Client: Which surface of the target does this minibinder cover? The target is the cell shape-determining protein MreC from Sporolactobacillus inulinus: MKNDPKLSDFRKYSAMMIGRTVDQFNQLLTIDKGRVNGIEDGMPVITSGKRLIGSITKASSFTSKVSLISDDQNVNQISAVIQPKKGDPIPGMIEGYDQNKDLLYFRKIPIKAKVQKGQVVITSGLSGKYPEGLVIGTVTKVTTDQYGLTKAAQVKPAANLNDLSYVLILERKASVASDEGD

The starting binder has 66 residues: SSIREEIAADKAEFERLLAQLKPKVAEEMRADFNENMEEQKGNDEGMKSSIRGFIRLARSQIKAEQ

In silico complex, binder last:
């Protein structure tokens, strides 16, 4: 876990929304920062309060496209955890979004884990894409898979994905140049 | 005035601002603008909002070139 990216390993760039495209295939945000500002594909995007909203899918010269976590057409597999007050993190994966209910699906949770409504889901840092500790949302309902092998949860996104005007883009610092040893 | 008239006026303002930028910068910003306008086709409210965003972007870039 010492090698998992932390938010302090990332530089922040502020940007404002200048457009939004929502159709049956895409949930995209256009922002006013691009390659001239150092933006690259794959960079995570958050709002205030460390709330995850998505990642850069296309950086153009002066603008970029953000694929939102509500974009259920993409493989949106985000390694996430619930950190209980006591005990080990409860792992799982964010694997989809219900547009009608504005809910994320947190799946592959160990069957014996005690998951409760109201618990906060955060990024784990394990994928290397997202730093650990970004707020994804809160648990609203707990279920089991059809075979009884894992638990699943419905998660209300922490970010208001319908009212975005100001975002932060995270650029991972070079580990040798900007982080001498972690 | 109608939303279509507002869009036309905002497009004209954006073009006026592009004329104040260095030619290569204006060319690249226009390319981003044109792509965004195509994405907003048929969505007048989204188009108006996006053009105003590009106006702000152009004004900021003009200031940076001074």

Consultant: It covers a patch of strands and adjoining loops, using its second and third helices. There MreC offers hydrophobic Ile18, charged Lys58 and Lys65, and a loop bearing Ser61, Phe62 and Thr63. All the structures and binding changes we discuss are computed predictions rather than observations.

Client: What does Glu28Gln/Gly53Pro do to the binder?

Consultant: It is predicted to be tolerated, without benefit. In helix 2, Gln28 rests against target Ser61 and Phe62 as the glutamate does, so the charge seems dispensable. In helix 3, Pro53 makes fuller contact with target Ile18, but binder Ser50 loses its hydrogen bond to that residue's backbone. The starting sequence remains the working design.

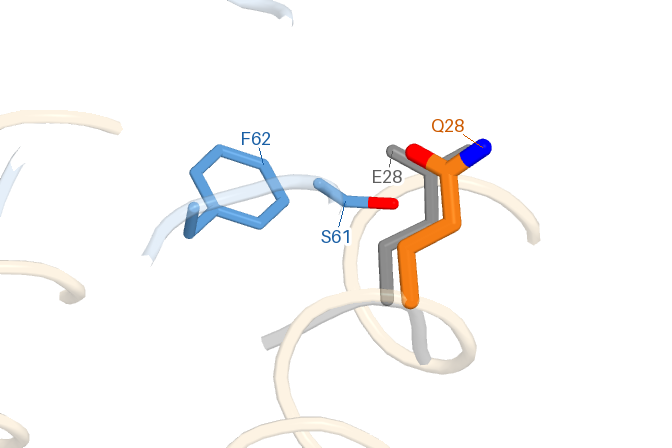
Glu28Gln is shown near target Ser61 and Phe62, with the old side chain gray, the new one orange and target residues blue. Here and below, any dashes link polar atoms that lie close in one sampled model; the text counts only contacts that most of the models share.

Client: How about Gln40Leu/Ser50Asp?

Consultant: This mutant comes out behind in the prediction. Binder Gln40 and Ser50 hydrogen-bond to the target backbone at Arg20 and Ile18, respectively. Leucine's side chain cannot form such bonds, and aspartate lacks serine's donor hydroxyl. Either could matter, but the mutant's placement is too uncertain to tell.

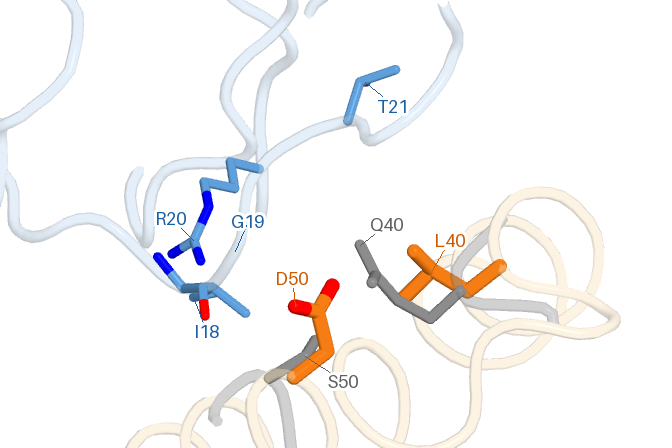
Gln40Leu/Ser50Asp is shown with target Ile18, Gly19, Arg20 and Thr21.

Client: And Leu57Thr, in helix 3?

Consultant: Predicted binding is far weaker. Leu57 only grazes the target's Asp32, Phe62 and Thr63, and the mutant has no reliable bound arrangement, so contacts explain little. Threonine is less suited to helices and may unsettle this one.

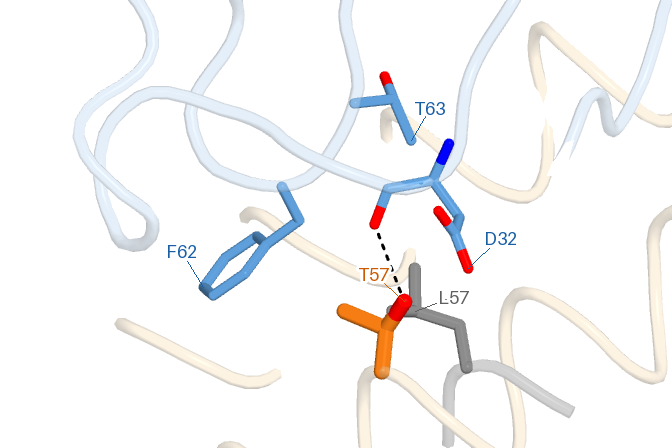
Leu57Thr appears beside the target's Asp32, Phe62 and Thr63.

Client: What happens with Glu35Leu, in helix 2?

Consultant: It comes out level in the prediction and is not kept. The salt bridge to target Lys58 disappears and leucine finds no lasting partner, while binder Asn36 gains a hydrogen bond to target Lys65. The bridge seems either minor or replaceable.

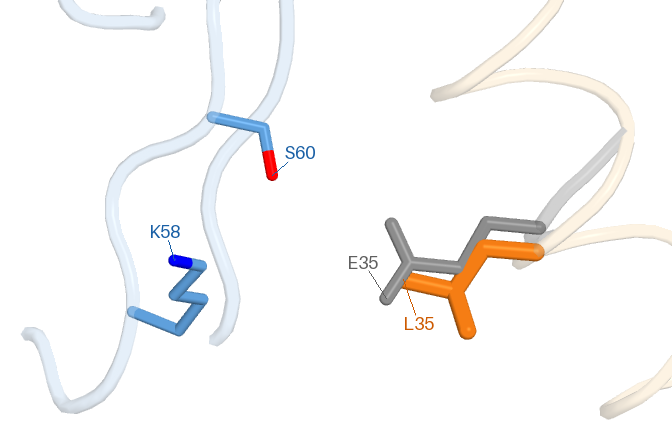
Glu35Leu is drawn with target Lys58 and Ser60.

Client: And Met29Leu, on the same helix?

Consultant: Predicted binding is about the same, so methionine stays. Both side chains lie against target Phe62, suggesting that either hydrophobic shape serves. Binder Arg56 loses contact with target Met16 at no apparent net cost.

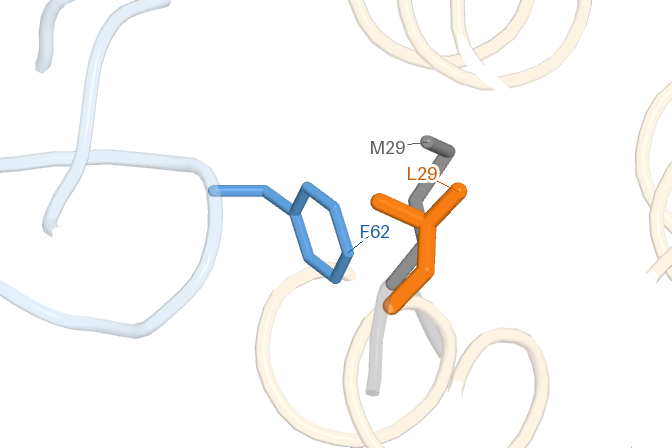
Met29Leu is shown next to target Phe62.

Client: What about Asp32His/Arg56Tyr?

Consultant: That pair is predicted to be severely damaging. The binder's Asp32 hydrogen-bonds to the target backbone at Phe62 and Thr63, and to the Thr63 side chain. Binder Arg56 leans on target Met16 and forms a salt bridge with the target's own Asp32. Aromatic replacements probably cannot reproduce that geometry and charge pairing, but the mutant cannot be placed with confidence, and neither mutation can be blamed alone.

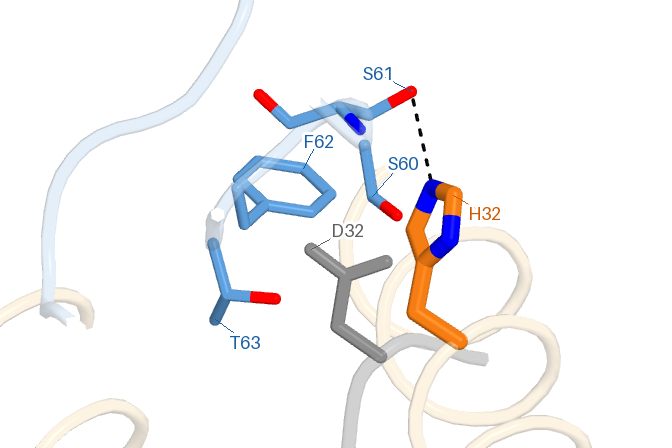
Binder Asp32His appears with target Ser60, Ser61, Phe62 and Thr63.

Client: How does Glu35Val/Leu57Phe fare?

Consultant: It is far less likely to bind, by the model, and its position on MreC is uncertain. Valine cannot keep the salt bridge to target Lys58, but Glu35Leu tolerates that loss, so suspicion leans toward position 57. Perhaps leucine fits there in a way neither smaller threonine nor larger phenylalanine does, though valine may also strain helix 2.

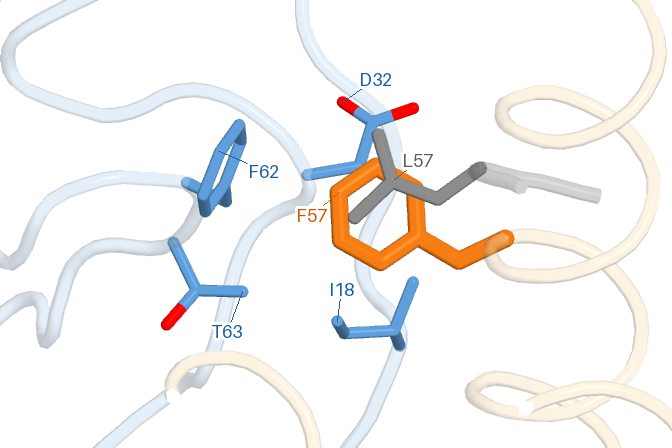
Leu57Phe is drawn among the target's Ile18, Asp32, Phe62 and Thr63.

Client: What about Val25Ser, in helix 2?

Consultant: It comes out far ahead in the prediction and becomes the working design. Serine sits against target Phe62 just as valine does, so the contacts do not explain the gain. A smaller, polar side chain may be easier to accommodate beside the ring.

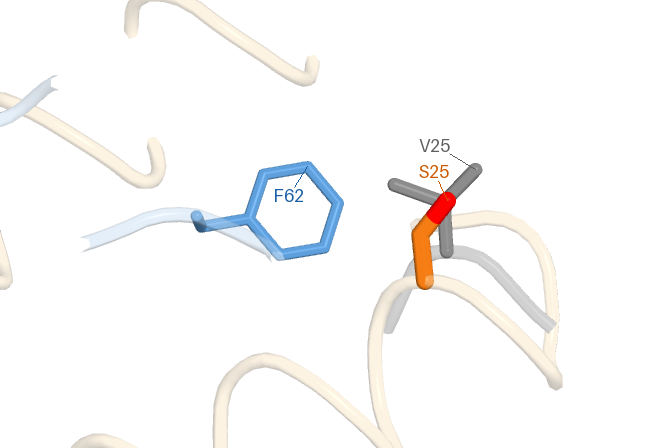
Val25Ser is shown beside target Phe62.

Client: And adding Gly53Val/Phe54Thr?

Consultant: Predicted binding is much weaker. Val53 reaches target Ile18, but Thr54 gives up phenylalanine's packing against target Ile18 and Thr63. Binder Asp32 loses its hydrogen bond to the Thr63 side chain, and binder Arg56 leaves target Met16. New hydrogen bonds from binder Asn36 to target Thr63 and Lys65 do not compensate. Losing the ring is a plausible cause, though it is not isolated.

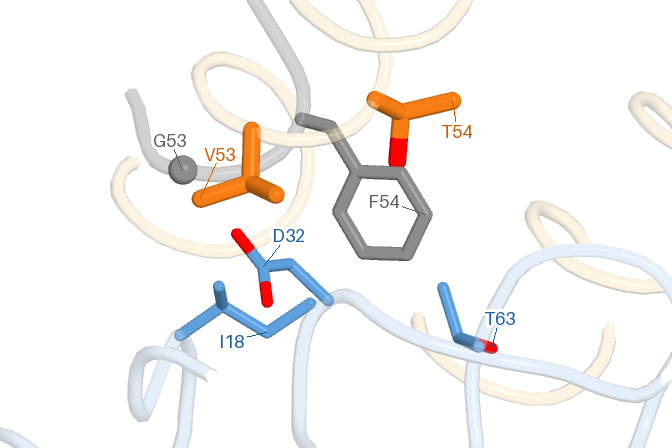
Gly53Val/Phe54Thr appears with the target's Ile18, Asp32 and Thr63.

Client: What does Glu39Asp/Phe54Trp do?

Consultant: It falls far behind the working design in the prediction. Asp39 trades glutamate's salt bridge with target Lys65 for packing and a hydrogen bond at target Thr21. Trp54 retains contact with target Ile18 and Thr63 and bonds to the Ile18 backbone. However, binder Glu28 leaves target Phe62, and binder Asp32 loses its bonds to that loop's backbone. The bigger ring or shorter acid may shift the binder off the loop.

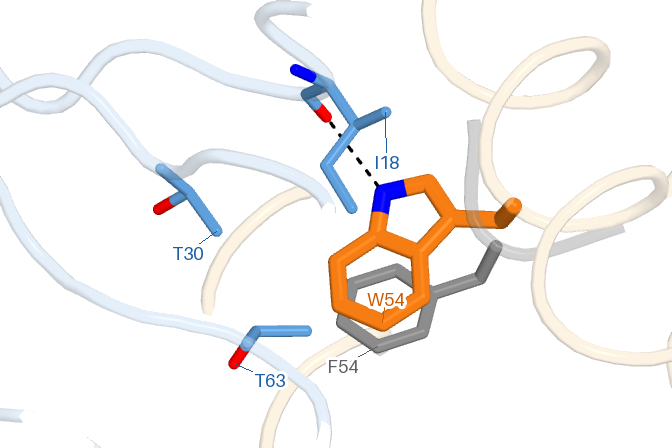
Phe54Trp is drawn with target Ile18, Thr30 and Thr63.

Client: And Arg4Glu/Asp44Pro?

Consultant: This pair is predicted to be advantageous, and both mutations join Val25Ser in the working design. Position 4 in helix 1 and position 44 in helix 3 make no sustained contact with MreC before or after. The effect may be indirect, through overall charge or proline steadying the start of its helix.

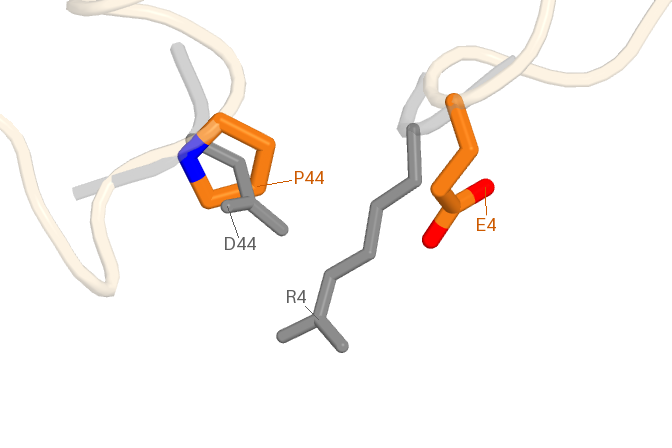
Arg4Glu/Asp44Pro is shown, with no target residue near enough to draw.

Client: How about Asn36Leu/Lys41Arg?

Consultant: The mutant is more likely to bind, by the model, and both mutations are carried forward. Asn36, in helix 2, only skims target Thr30 and Lys65, whereas leucine nestles against target Ile18, Gly19 and Thr30. Binder Ser50 also regains the bond to the Ile18 backbone that it has in the starting design. Position 41, in a loop, has no regular target partner either way. Covering nonpolar strand surface with leucine is the likelier explanation, but arginine may contribute.

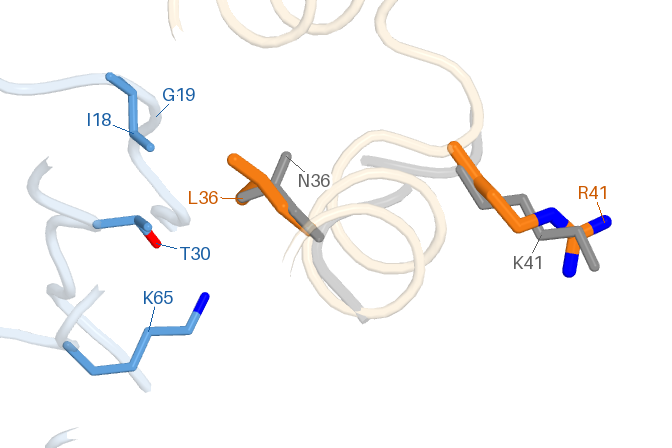
Asn36Leu/Lys41Arg appears with target Ile18, Gly19, Thr30 and Lys65.

Client: What comes of Asp10Leu/Lys24Gln?

Consultant: Predicted binding is essentially unchanged, and the working design stays as it is. These positions, in helices 1 and 2, do not consistently touch MreC with either the old or the new side chains.

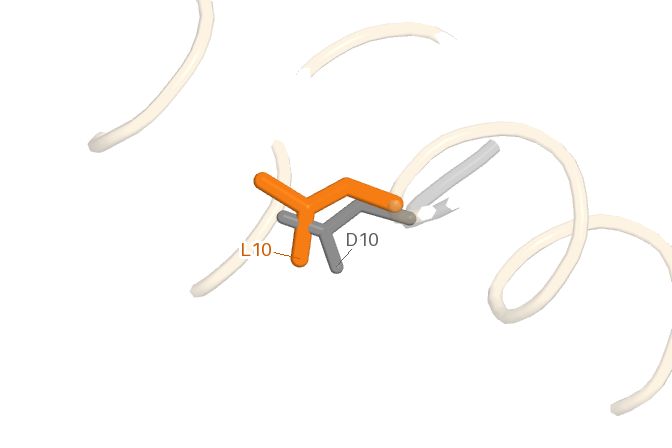
Asp10Leu is shown without target residues, as none is close enough.

Client: And Glu28Asp/Ile51Val?

Consultant: It is predicted to be tolerated, with no gain, and is left out. In the working design, Glu28 hydrogen-bonds to target Ser61 and lies against Ser61 and Phe62, and the shorter aspartate does the same. Position 51, in helix 3, has no persistent target contact in either form.

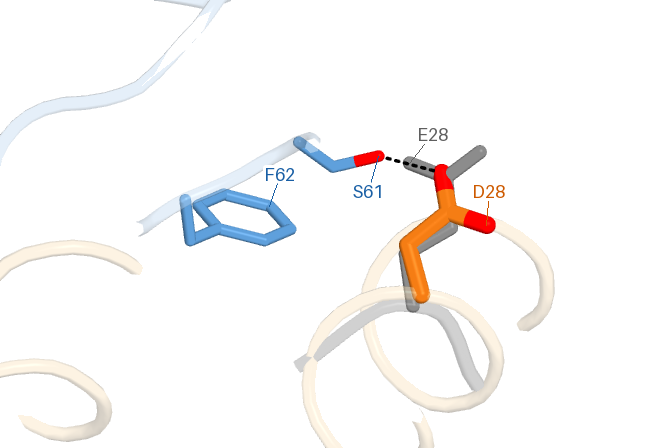
Glu28Asp is drawn beside target Ser61 and Phe62.

Client: What about Asp32Asn/Ser50Met?

Consultant: It is predicted to be highly damaging. Asn32 keeps hydrogen-bonding to target Thr63 and packs against it, but loses the bond to the Phe62 backbone. Met50 swaps serine's backbone bond at target Ile18 for packing. Binder Ser25 leaves target Phe62, binder Leu36 moves off target Ile18 and Gly19 and onto Thr63, and binder Leu57 meets the target's Asp32. An amide may accept bonds from the loop less well than a carboxylate, although methionine could also drive the rearrangement.

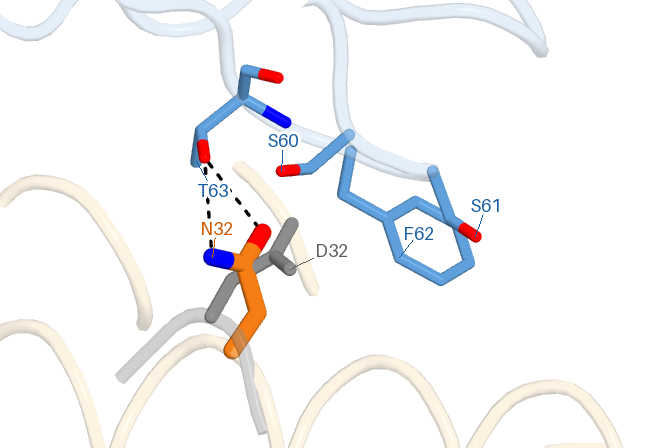
Binder Asp32Asn is shown with target Ser60, Ser61, Phe62 and Thr63.

Client: Which design is best overall?

Consultant: The one carrying Arg4Glu/Val25Ser/Asn36Leu/Lys41Arg/Asp44Pro, which has a confidently modelled interface and far stronger predicted binding than the start. Its sequence is: SSIEEEIAADKAEFERLLAQLKPKSAEEMRADFNELMEEQRGNPEGMKSSIRGFIRLARSQIKAEQ

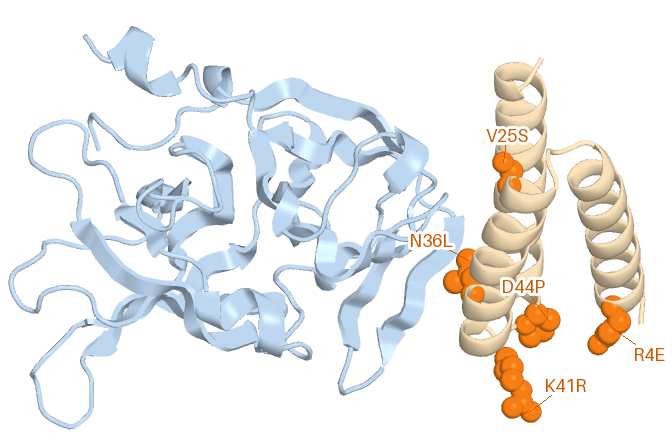
The whole final complex shows the target in pale blue and the binder in pale orange, with side chains that differ from the start as orange spheres.

Client: So what does MreC want from a binder?

Consultant: At the target's Phe62 and Thr63, the predictions favor binder Asp32 hydrogen-bonding to the backbone. Around the Phe62 ring they favor a small serine at binder position 25, methionine or leucine at 29 and leucine at 57, while 28 accepts several polar side chains. Over the strands near target Ile18, they favor hydrophobic Leu36 and Phe54, flanked by backbone hydrogen bonds from binder Gln40 and Ser50 and salt bridges from binder Glu39 and Arg56. The bridge from binder Glu35 looks optional, and Glu4 with Pro44 appears to help from outside the interface.

The predictions argue against threonine at 57. With less certainty, since the mutations come in pairs, they also argue against replacing binder Asp32, resizing Phe54 or removing those flanking polar contacts. New contacts seem a poor trade when they loosen the modelled hold on the target's Phe62 loop.